The target is the copper chaperone CopZ from Amedibacterium intestinale.

Target sequence: MKTIVYNVKGMMCGGCESRVTKAVLALSGANECHADHKEEKVEVIYDESLLDARKIQETIEDCGYDVM

Starting antibody Fv, numbered sequentially along its heavy (H:) and light (L:) chains, with target residues left unprefixed: VH: EVQLQQSGPELVRPGASMKISCKASGYTLAILPINWVKQSHGKNLEWIGLIHLLDGDSSYNQKFKGKATLTVDKSSSTAYMELLSLTSEDSAVYYCARLPQSRTGTSSKDYWGQGTTLTVSS VL: QAVVTQESALTTSPGETVTLTCRSSTGAITTSDRVNWVQEKPDHLFTGLIGGTSNRFPGVPARFSGSLIGDKAALTITGAQTEDEAIYFCALRRQVRIVFGGGTKLTVL

Predicted structure:
């Protein structure tokens, strides 16, 4: 298991956090996801043998937000 | 592999409504947004809007508010676009598409449905 | 709403370098924007070439490159081939919204 924290802009409310969390947790190998729009961060705990950080980043970006 | 399969061509009368389907299959499509695009006269492309399969949330081009309604059926991974009050100006080819946004590189490409031809006649 | 403008047509020859441009009516296209380039061949065959302004999609030939030039986005084909004859659209993305350009018909003679 690895932990990664993304700097994410464009999340404006709790609804944005929910979309990101649901989208990331739908990825095979994603264990935990904690999105915080006020801190502009998304923390993910994942199995690096099943999922890589680039796929997680692409998933966050496809939700409509910018990963810095 | 990602595939977007659209419903077949339609011939409809002015004033009618019609619904186009876009079934998504393959990796991660249930959680990613589906974009809808209109192609007029075999040339011009216009973005209609998008809908997130995961939560049904949508965003529309202002031009198409009141004309197009986007919905999803999560259980079948299918997005729908309903076009209302059809006129000859709505005759076009309509596409659903997945359009990745990564800044630094991507492990995936864009994906386009095969297109649905709509002809509004009479 | 932004209007995105492209050259309507360009002609080139095999082996030459050609640059297609994409301009926004609402100001310069910058690194905060996202520009996609899409190739259309007969019949309605759409192939994404470039995403995120400069990132070549998997399987796209290396002769295609995307960049910003001045206040415009650009698609450059270095060493054009006859099979590159197609219509090329840019798509300007600002957050979730997309505005397509009018398309450039590229002829390779």
């Amino acid at each position: 298991m690895k932990t990664i924290v993304y700097n994410v802009k464009g999340m404006m409310c709790g609804g944005c956090e929910s979309r990101v969390t649901k989208a990331v947790l739908a990825l095979s190998g994603a264990n935990e996801c904690h999105a915080d729009h006020k801190e502009e961060k998304v923390e993910v705990i994942y199995d690096e043998s099943l999922l890589d950080a680039r796929k997680i980043q692409e998933t966050i970006e496809d939700c409509g937000y910018d990963v810095m | 592999e990602v595939q977007l399969q659209q419903s077949g061509p339609e011939l409809v009368r002015p004033g009618a409504s019609m619904k186009i389907s876009c079934k998504a299959s393959g990796y991660t499509l249930a959680i990613l947004p589906i974009n809808w695009v209109k192609q007029s006269h075999g040339k011009n492309l216009e973005w209609i809007g998008l809908i997130h399969l995961l939560d049904g949330d949508s965003s529309y081009n202002q031009k198409f508010k009141g004309k197009a309604t986007l919905t999803v059926d999560k259980s079948s991974s299918t997005a729908y676009m309903e076009l209302l009050s059809l006129t000859s100006e709505d005759s076009a080819v309509y596409y659903c598409a997945r359009l990745p946004q990564s800044r630094t590189g991507t492990s995936s490409k864009d994906y386009w449905g095969q297109g649905t031809t709509l002809t509004v006649s009479s | 709403q932004a209007v995105v403008t492209q050259e309507s047509a360009l002609t080139t020859s095999p082996g030459e370098t050609v640059t297609l441009t994409c301009r926004s009516s609402t100001g310069a296209i910058t690194t905060s924007d996202r520009v996609n380039w899409v190739q259309e061949k007969p019949d309605h065959l759409f192939t994404g070439l470039i995403g995120g302004t400069s990132n070549r999609f998997p399987g796209v030939p290396a002769r295609f490159s995307g960049s910003l030039i001045g206040d415009k986005a650009a698609l450059t084909i270095t060493g054009a081939q006859t099979e590159d004859e197609a219509i090329y659209f840019c798509a300007l993305r600002r957050q979730v919204r997309i505005v397509f350009g009018g398309g450039t018909k590229l002829t390779v003679l």

All structures and outcomes here are model predictions, and none has been tested experimentally.

## Round 1: CDR-H3

Do H:Q101R and H:T104V weaken predicted binding? No, they strengthen it, and this variant becomes the parent. H:Gln101 only grazes Glu61 and Asp62, whereas arginine hydrogen-bonds to the backbone of Glu61 and Tyr65 and forms a salt bridge with Asp66, which H:Arg103 gives up. The more hydrophobic H:Val104 packs against Arg54, Gln57 and Glu58, where threonine hardly reaches Gln57. Either substitution could account for the gain.

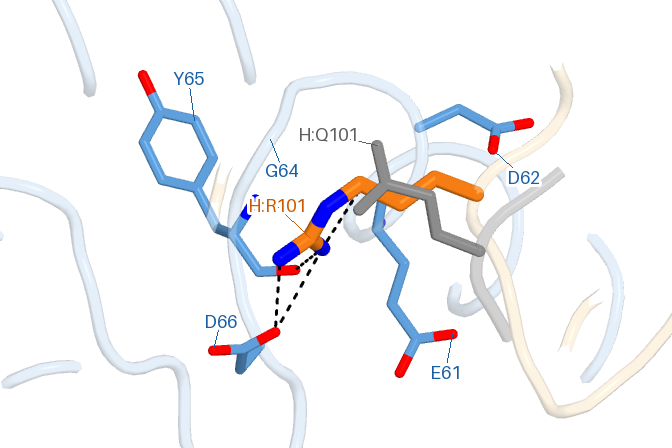
H:Q101R beside Glu61, Asp62 and Asp66, with the old side chain gray, the new one orange and target residues blue. In every panel, a dashed line is a polar contact in that particular model; the description keeps to bonds found in a majority of the models.

## Round 2: CDR-H2 and CDR-H3

What is the predicted net effect of H:H52F, H:D57Y, H:R101N and H:S107G? A gain, and all four are kept. H:Phe52 and H:Tyr57 give up a hydrogen bond and a salt bridge to Arg19 but pack against it, with the phenylalanine also reaching Cys63. H:Asn101 retains only a backbone hydrogen bond to Asp62, and H:Gly107 loses serine's bonds to Lys55 and Glu58. Aromatic packing, which suits arginine's flat end, may outweigh these polar losses.

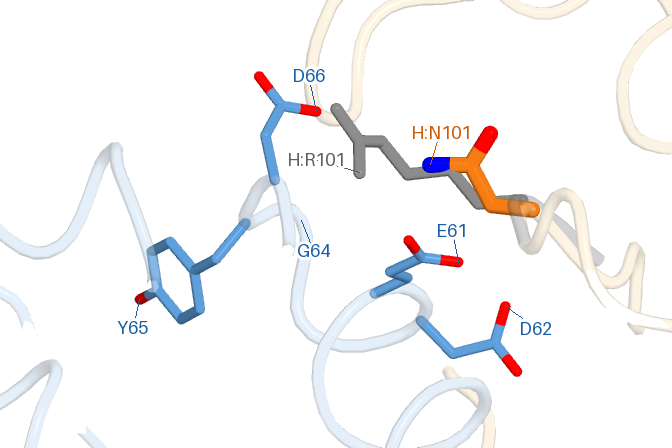
H:R101N near Glu61, Asp62 and Asp66.

## Round 3: CDR-H2 and CDR-L1

Good or bad for predicted binding: H:Y57P with L:R34K? Bad, so the parent stays. Proline barely reaches Arg19, which tyrosine packs against. L:Lys34 preserves arginine's salt bridges to Glu61 and Asp66, making the lost aromatic contact the more visible explanation, though lysine may also be an imperfect stand-in.

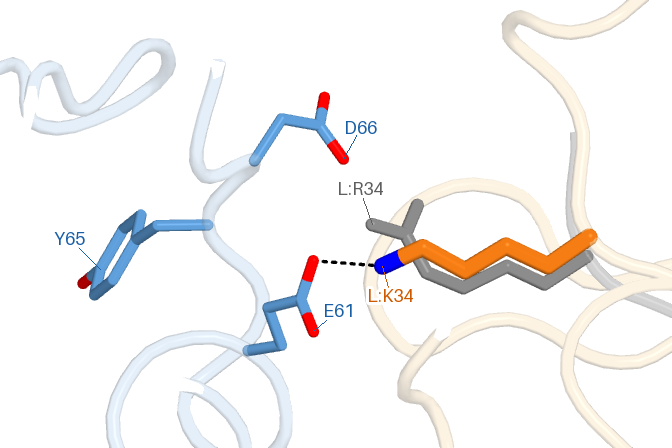
L:R34K near Glu61, Tyr65 and Asp66.

## Round 4: CDR-H1 and CDR-L1

True or false: H:Y27K with L:R34G is predicted to favor binding. False; the pair disfavors it and is dropped. H:Tyr27 only brushes Lys55, and lysine there makes no lasting contact. Glycine at L:34 removes the salt bridges to both Glu61 and Asp66, probably the greater cost on this acidic surface.

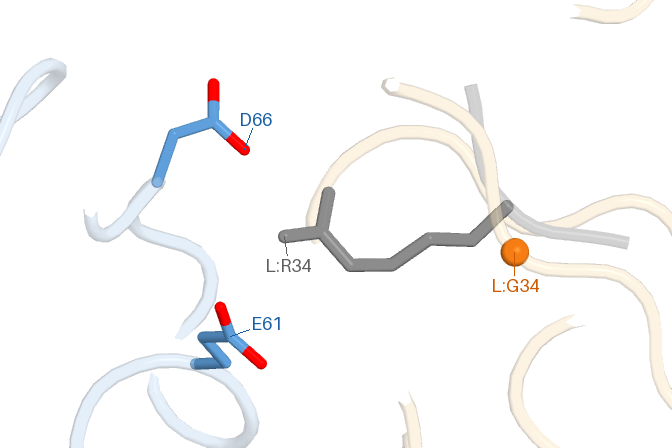
L:R34G near Glu61 and Asp66.

## Round 5: CDR-H3 and CDR-L1

Does H:S108D with L:R34T improve predicted binding, or is it a liability? It is a large liability, and the parent stands. H:Ser108 hydrogen-bonds to both Lys55 and Glu58, as a neutral hydroxyl can. Aspartate pairs with Lys55 but puts a negative charge beside Glu58. L:Thr34, meanwhile, loses both of arginine's salt bridges. Repulsion and lost attraction plausibly add up.

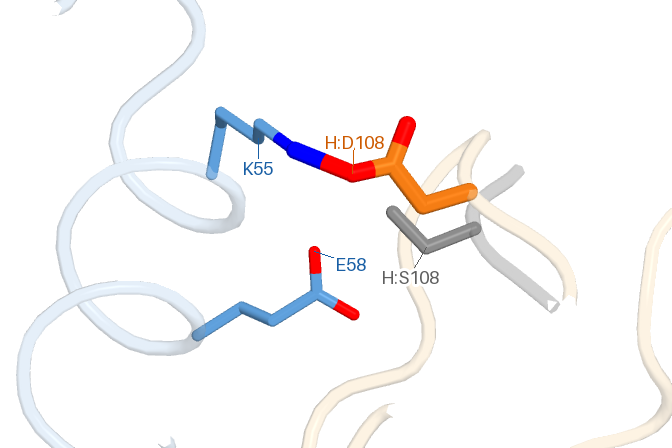
H:S108D near Lys55 and Glu58.

## Round 6: Across the heavy-chain loops

Assume H:Y27T, H:L32S, H:F52L and H:S102A are introduced. Is binding predicted to drop? Yes, and they are set aside. H:Thr27 loses a marginal contact with Lys55, H:Ser32 scarcely touches Asp62 where leucine packs, and H:Leu52 keeps Arg19 but loses Cys63. H:Ala102 still packs on Glu58 but lacks the hydroxyl that bonds to Glu61. Every side chain shrinks, so the cost may be shared.

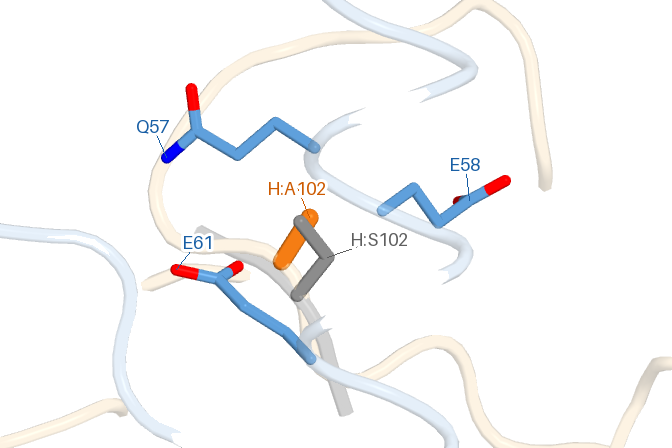
H:S102A near Gln57, Glu58 and Glu61.

## Round 7: Aromatic side chains

Do H:F52Y, H:L99Y, H:S102H and H:S108H weaken predicted binding? Yes, greatly, and none is kept. The variant has no reliable modelled placement, so its contacts cannot be read. In the parent, H:Phe52 packs on Arg19 and Cys63, H:Leu99 grazes Asp62, and the two serines hydrogen-bond to Glu61, Lys55 and Glu58. Larger side chains may crowd these sites.

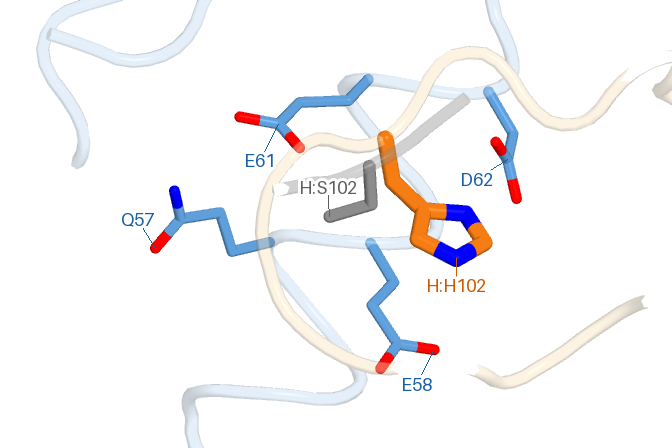
H:S102H near Glu58, Glu61 and Asp62.

## Round 8: Prolines in CDR-H3

What is the predicted net effect of H:N101P and H:R103P? A large loss, leaving the parent in place. H:Pro101 packs on Glu61 but loses the backbone bond to Asp62. H:Pro103 gives up arginine's salt bridge and backbone bond to Glu61, along with its bond to Val67's backbone. Proline lacks a backbone NH and restricts loop shape, which may explain why neighboring H:Ser102 and H:Gly105 also lose contacts.

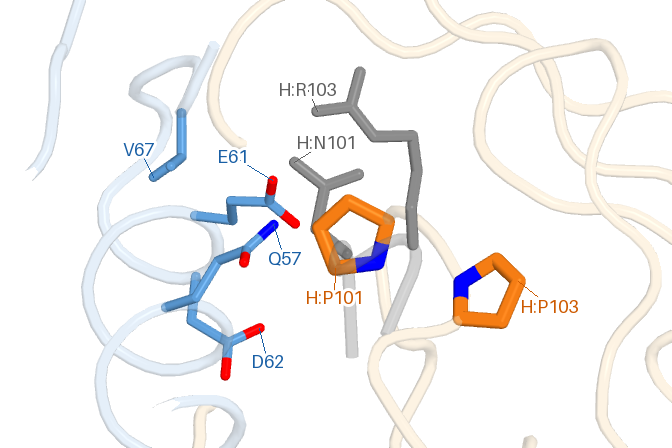
H:N101P and H:R103P near Glu61, Asp62 and Val67.

## Round 9: Positions H:101 and H:104

Good or bad for predicted binding: H:N101K with H:V104Y? Bad, and both are discarded. H:Lys101 keeps the backbone bond to Asp62 and adds a salt bridge to Asp66. H:Tyr104 packs on Arg54 and Gln57 but loses valine's contact with Glu58, while H:Gly105 loses its bond to Arg54. The bulky ring may displace the loop, costing more than the new salt bridge returns.

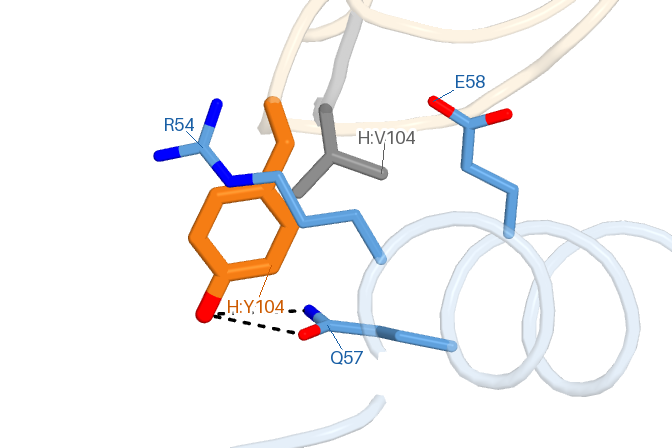
H:V104Y near Arg54, Gln57 and Glu58.

## Round 10: CDR-H1 and CDR-L3

True or false: H:L32F with L:R93Q is predicted to favor binding. True, and this becomes the parent. The direct contacts do not explain it: H:Phe32 touches Asp62 less than leucine does, and neither residue at L:93 holds on to the target. The benefit may be indirect, since H:Pro33 now packs on Asp62 and H:Arg98 forms a salt bridge with it.

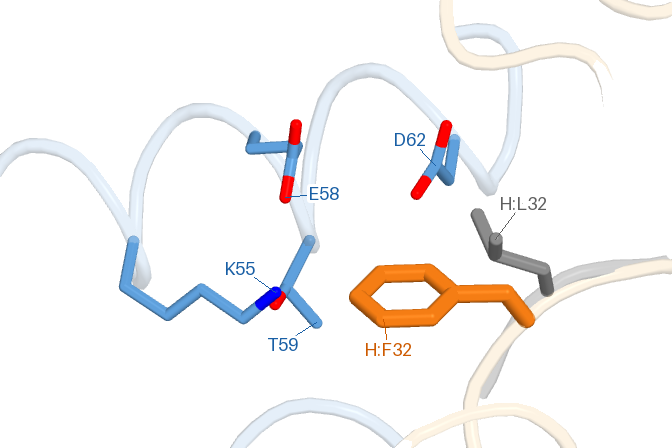
H:L32F near Lys55, Glu58 and Asp62.

## Round 11: CDR-H2 and position H:104

Do H:F52Y, H:L54I, H:Y57D and H:V104T improve predicted binding, or are they a liability? They are a large liability and are rejected. No dependable pose emerges. In the parent, H:Phe52 lightly touches Arg19, Asp62 and Cys63, H:Leu54 packs on Lys22 and Ala26, H:Tyr57 on Arg19, and H:Val104 on Arg54 and Gln57. Three substitutions add polarity, which may undermine this packing. Both variants with H:Tyr52 fare badly, but neither isolates it.

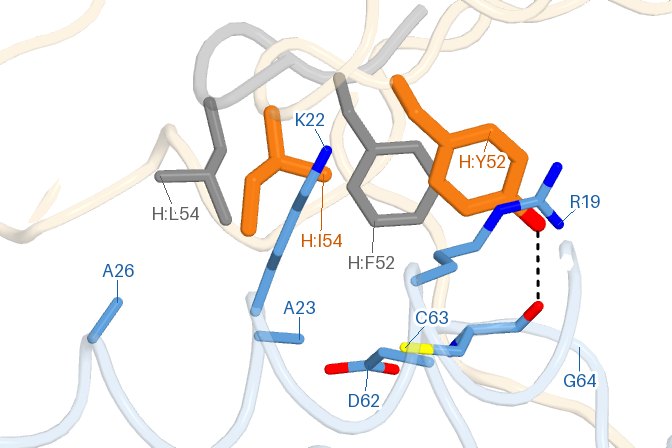
H:F52Y and H:L54I near Arg19, Lys22, Ala23 and Cys63.

## Round 12: CDR-H1 and CDR-H2

Suppose H:Y27F, H:T28S, H:L54Q and H:D55Q are introduced. Is binding predicted to drop? Yes, sharply, so the parent remains. The variant cannot be placed with confidence. H:Tyr27 and H:Thr28 have no stable target contact in the parent, so suspicion falls on the glutamines. One replaces a hydrophobic residue resting on Lys22 and Ala26, and the other removes a negative charge near Arg19 and Lys22.

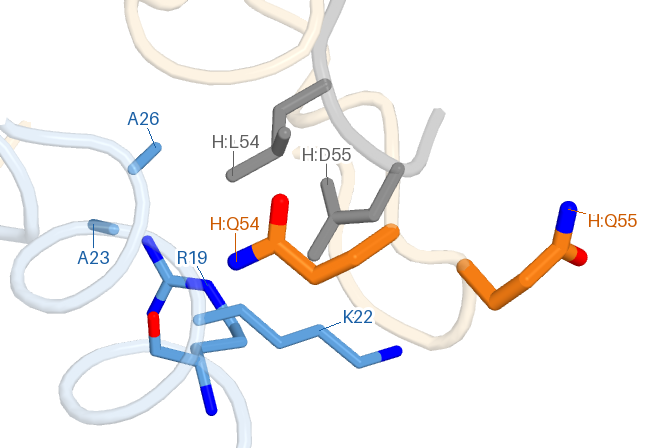
H:L54Q and H:D55Q near Arg19, Lys22 and Ala26, with the variant laid onto the parent's pose.

## Round 13: A methyl group at each of two sites

Do H:V104I and H:S108T weaken predicted binding? Yes, and neither is carried forward. H:Ile104 packs on Arg54 and Gln57 just as valine does. H:Thr108 keeps the hydrogen bond to Glu58, adds packing there and bonds to Lys55. These contacts do not explain the decline, although losses elsewhere, such as H:Pro33 on Asp62 and H:Leu54 on Ala26, suggest a shifted fit.

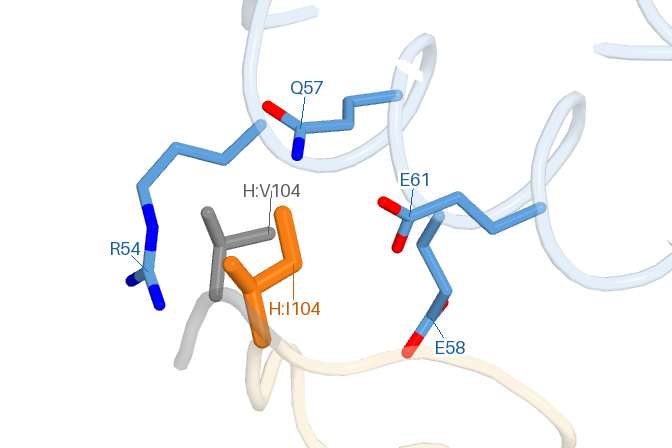
H:V104I near Arg54, Gln57 and Glu58.

## Round 14: Hydrophobic side chains in three loops

What is the predicted net effect of H:P33I, H:G105A, H:T106V and L:S32L? A large loss, and the parent is retained. H:Ile33 only grazes Asp62, where proline packs, and L:Leu32 loses serine's faint contact with Asp66. H:Ala105 keeps the backbone bond to Arg54. H:Val106 packs on Arg54, Lys55 and Glu58 but cannot make threonine's hydrogen bond to Glu58. Leaving that carboxylate against a nonpolar group may contribute.

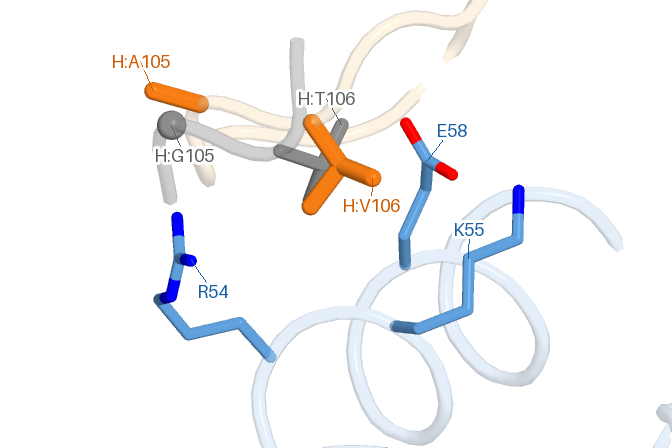
H:T106V and H:G105A near Arg54, Lys55 and Glu58.

## Round 15: Heavy-chain loops and CDR-L3

Good or bad for predicted binding: H:I31V, H:L54I, H:P100S and L:V96F? Good, and all four enter the parent. L:Phe96 packs on Gly64 and Tyr65, in a loop that valine only skims. H:Ile54 keeps Lys22 and trades Ala26 for Ala23. H:Val31 gives up isoleucine's packing on Ala23, Ala26 and Leu27, and the contact at H:100 stays marginal, moving from Glu58 to Asp62. The new aromatic contact is a plausible source of the gain, but is not tested alone.

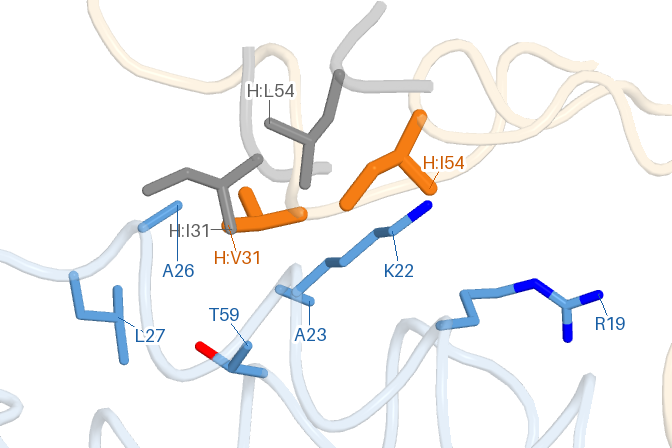
H:I31V and H:L54I near Lys22, Ala23, Ala26 and Leu27.

## Round 16: CDR-H1, CDR-H2 and CDR-L1

True or false: H:V31A, H:F32L, H:D55K and L:R34K are predicted to favor binding. False; they strongly disfavor it and are dropped. No trustworthy pose is found. In the parent, H:Val31 grazes Ala23 and Asp62, H:Phe32 packs on Asp62, L:Arg34 pairs with Glu61 and Asp66, and H:Asp55 forms a salt bridge with Arg19. Reversing the charge beside Arg19 is the most obvious suspect.

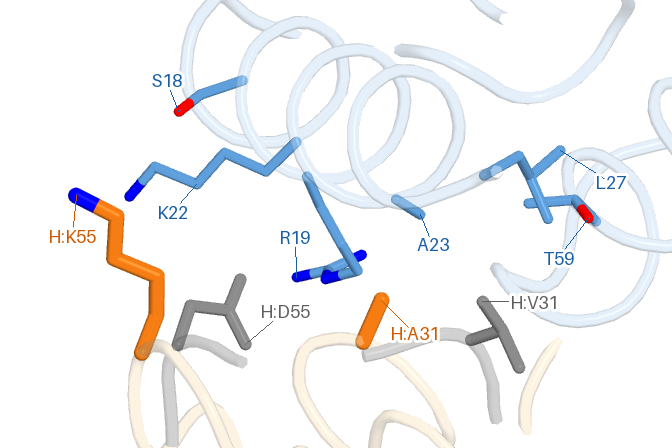
H:V31A and H:D55K near Arg19, Lys22 and Ala23, with the variant laid onto the parent's pose.

## The resulting design

The best design comes from round 15 and accumulates the changes of rounds 1, 2, 10 and 15. It is predicted to bind far better than the start, with moderate confidence in its modelled interface.

Final sequence: VH: EVQLQQSGPELVRPGASMKISCKASGYTLAVFPINWVKQSHGKNLEWIGLIFLIDGYSSYNQKFKGKATLTVDKSSSTAYMELLSLTSEDSAVYYCARLSNSRVGTGSKDYWGQGTTLTVSS VL: QAVVTQESALTTSPGETVTLTCRSSTGAITTSDRVNWVQEKPDHLFTGLIGGTSNRFPGVPARFSGSLIGDKAALTITGAQTEDEAIYFCALQRQFRIVFGGGTKLTVL

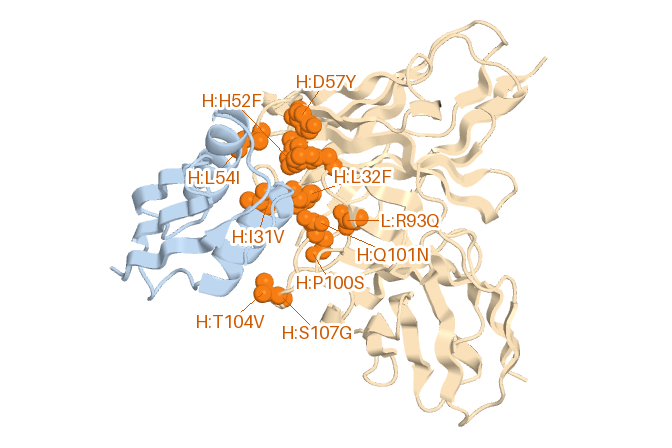
The final complex, with the target pale blue, the binder pale orange and side chains that differ from the start as orange spheres.

## What the target wants

Every round combines substitutions, so preferences at single positions are inferences. Along the helix bearing Arg19, Lys22 and Ala23, the predictions favor aromatic packing from H:Phe52 and H:Tyr57, a branched hydrophobic residue at H:54, and a negative charge at H:55.

CDR-H3 carries much of the interface along Arg54 to Asp62. Here the predictions favor compact residues: asparagine at H:101, valine at H:104, glycine at H:105, and hydroxyls from H:Ser102, H:Thr106 and H:Ser108 for Glu61, Glu58 and Lys55. The acidic Glu61, Asp62 and Asp66 suit arginines at H:98, H:103 and L:34. H:Phe32 packs on Asp62, L:Phe96 covers Gly64 and Tyr65, and L:Gln95 bonds to the backbone of Gly10 and Gly64.

The predictions argue against replacing L:Arg34, placing like charges beside Arg19 or Glu58, putting prolines at H:101 and H:103, and enlarging the small CDR-H3 residues or removing the hydroxyls at H:102 and H:106. An extra salt bridge or hydrogen bond does not guarantee better predicted binding.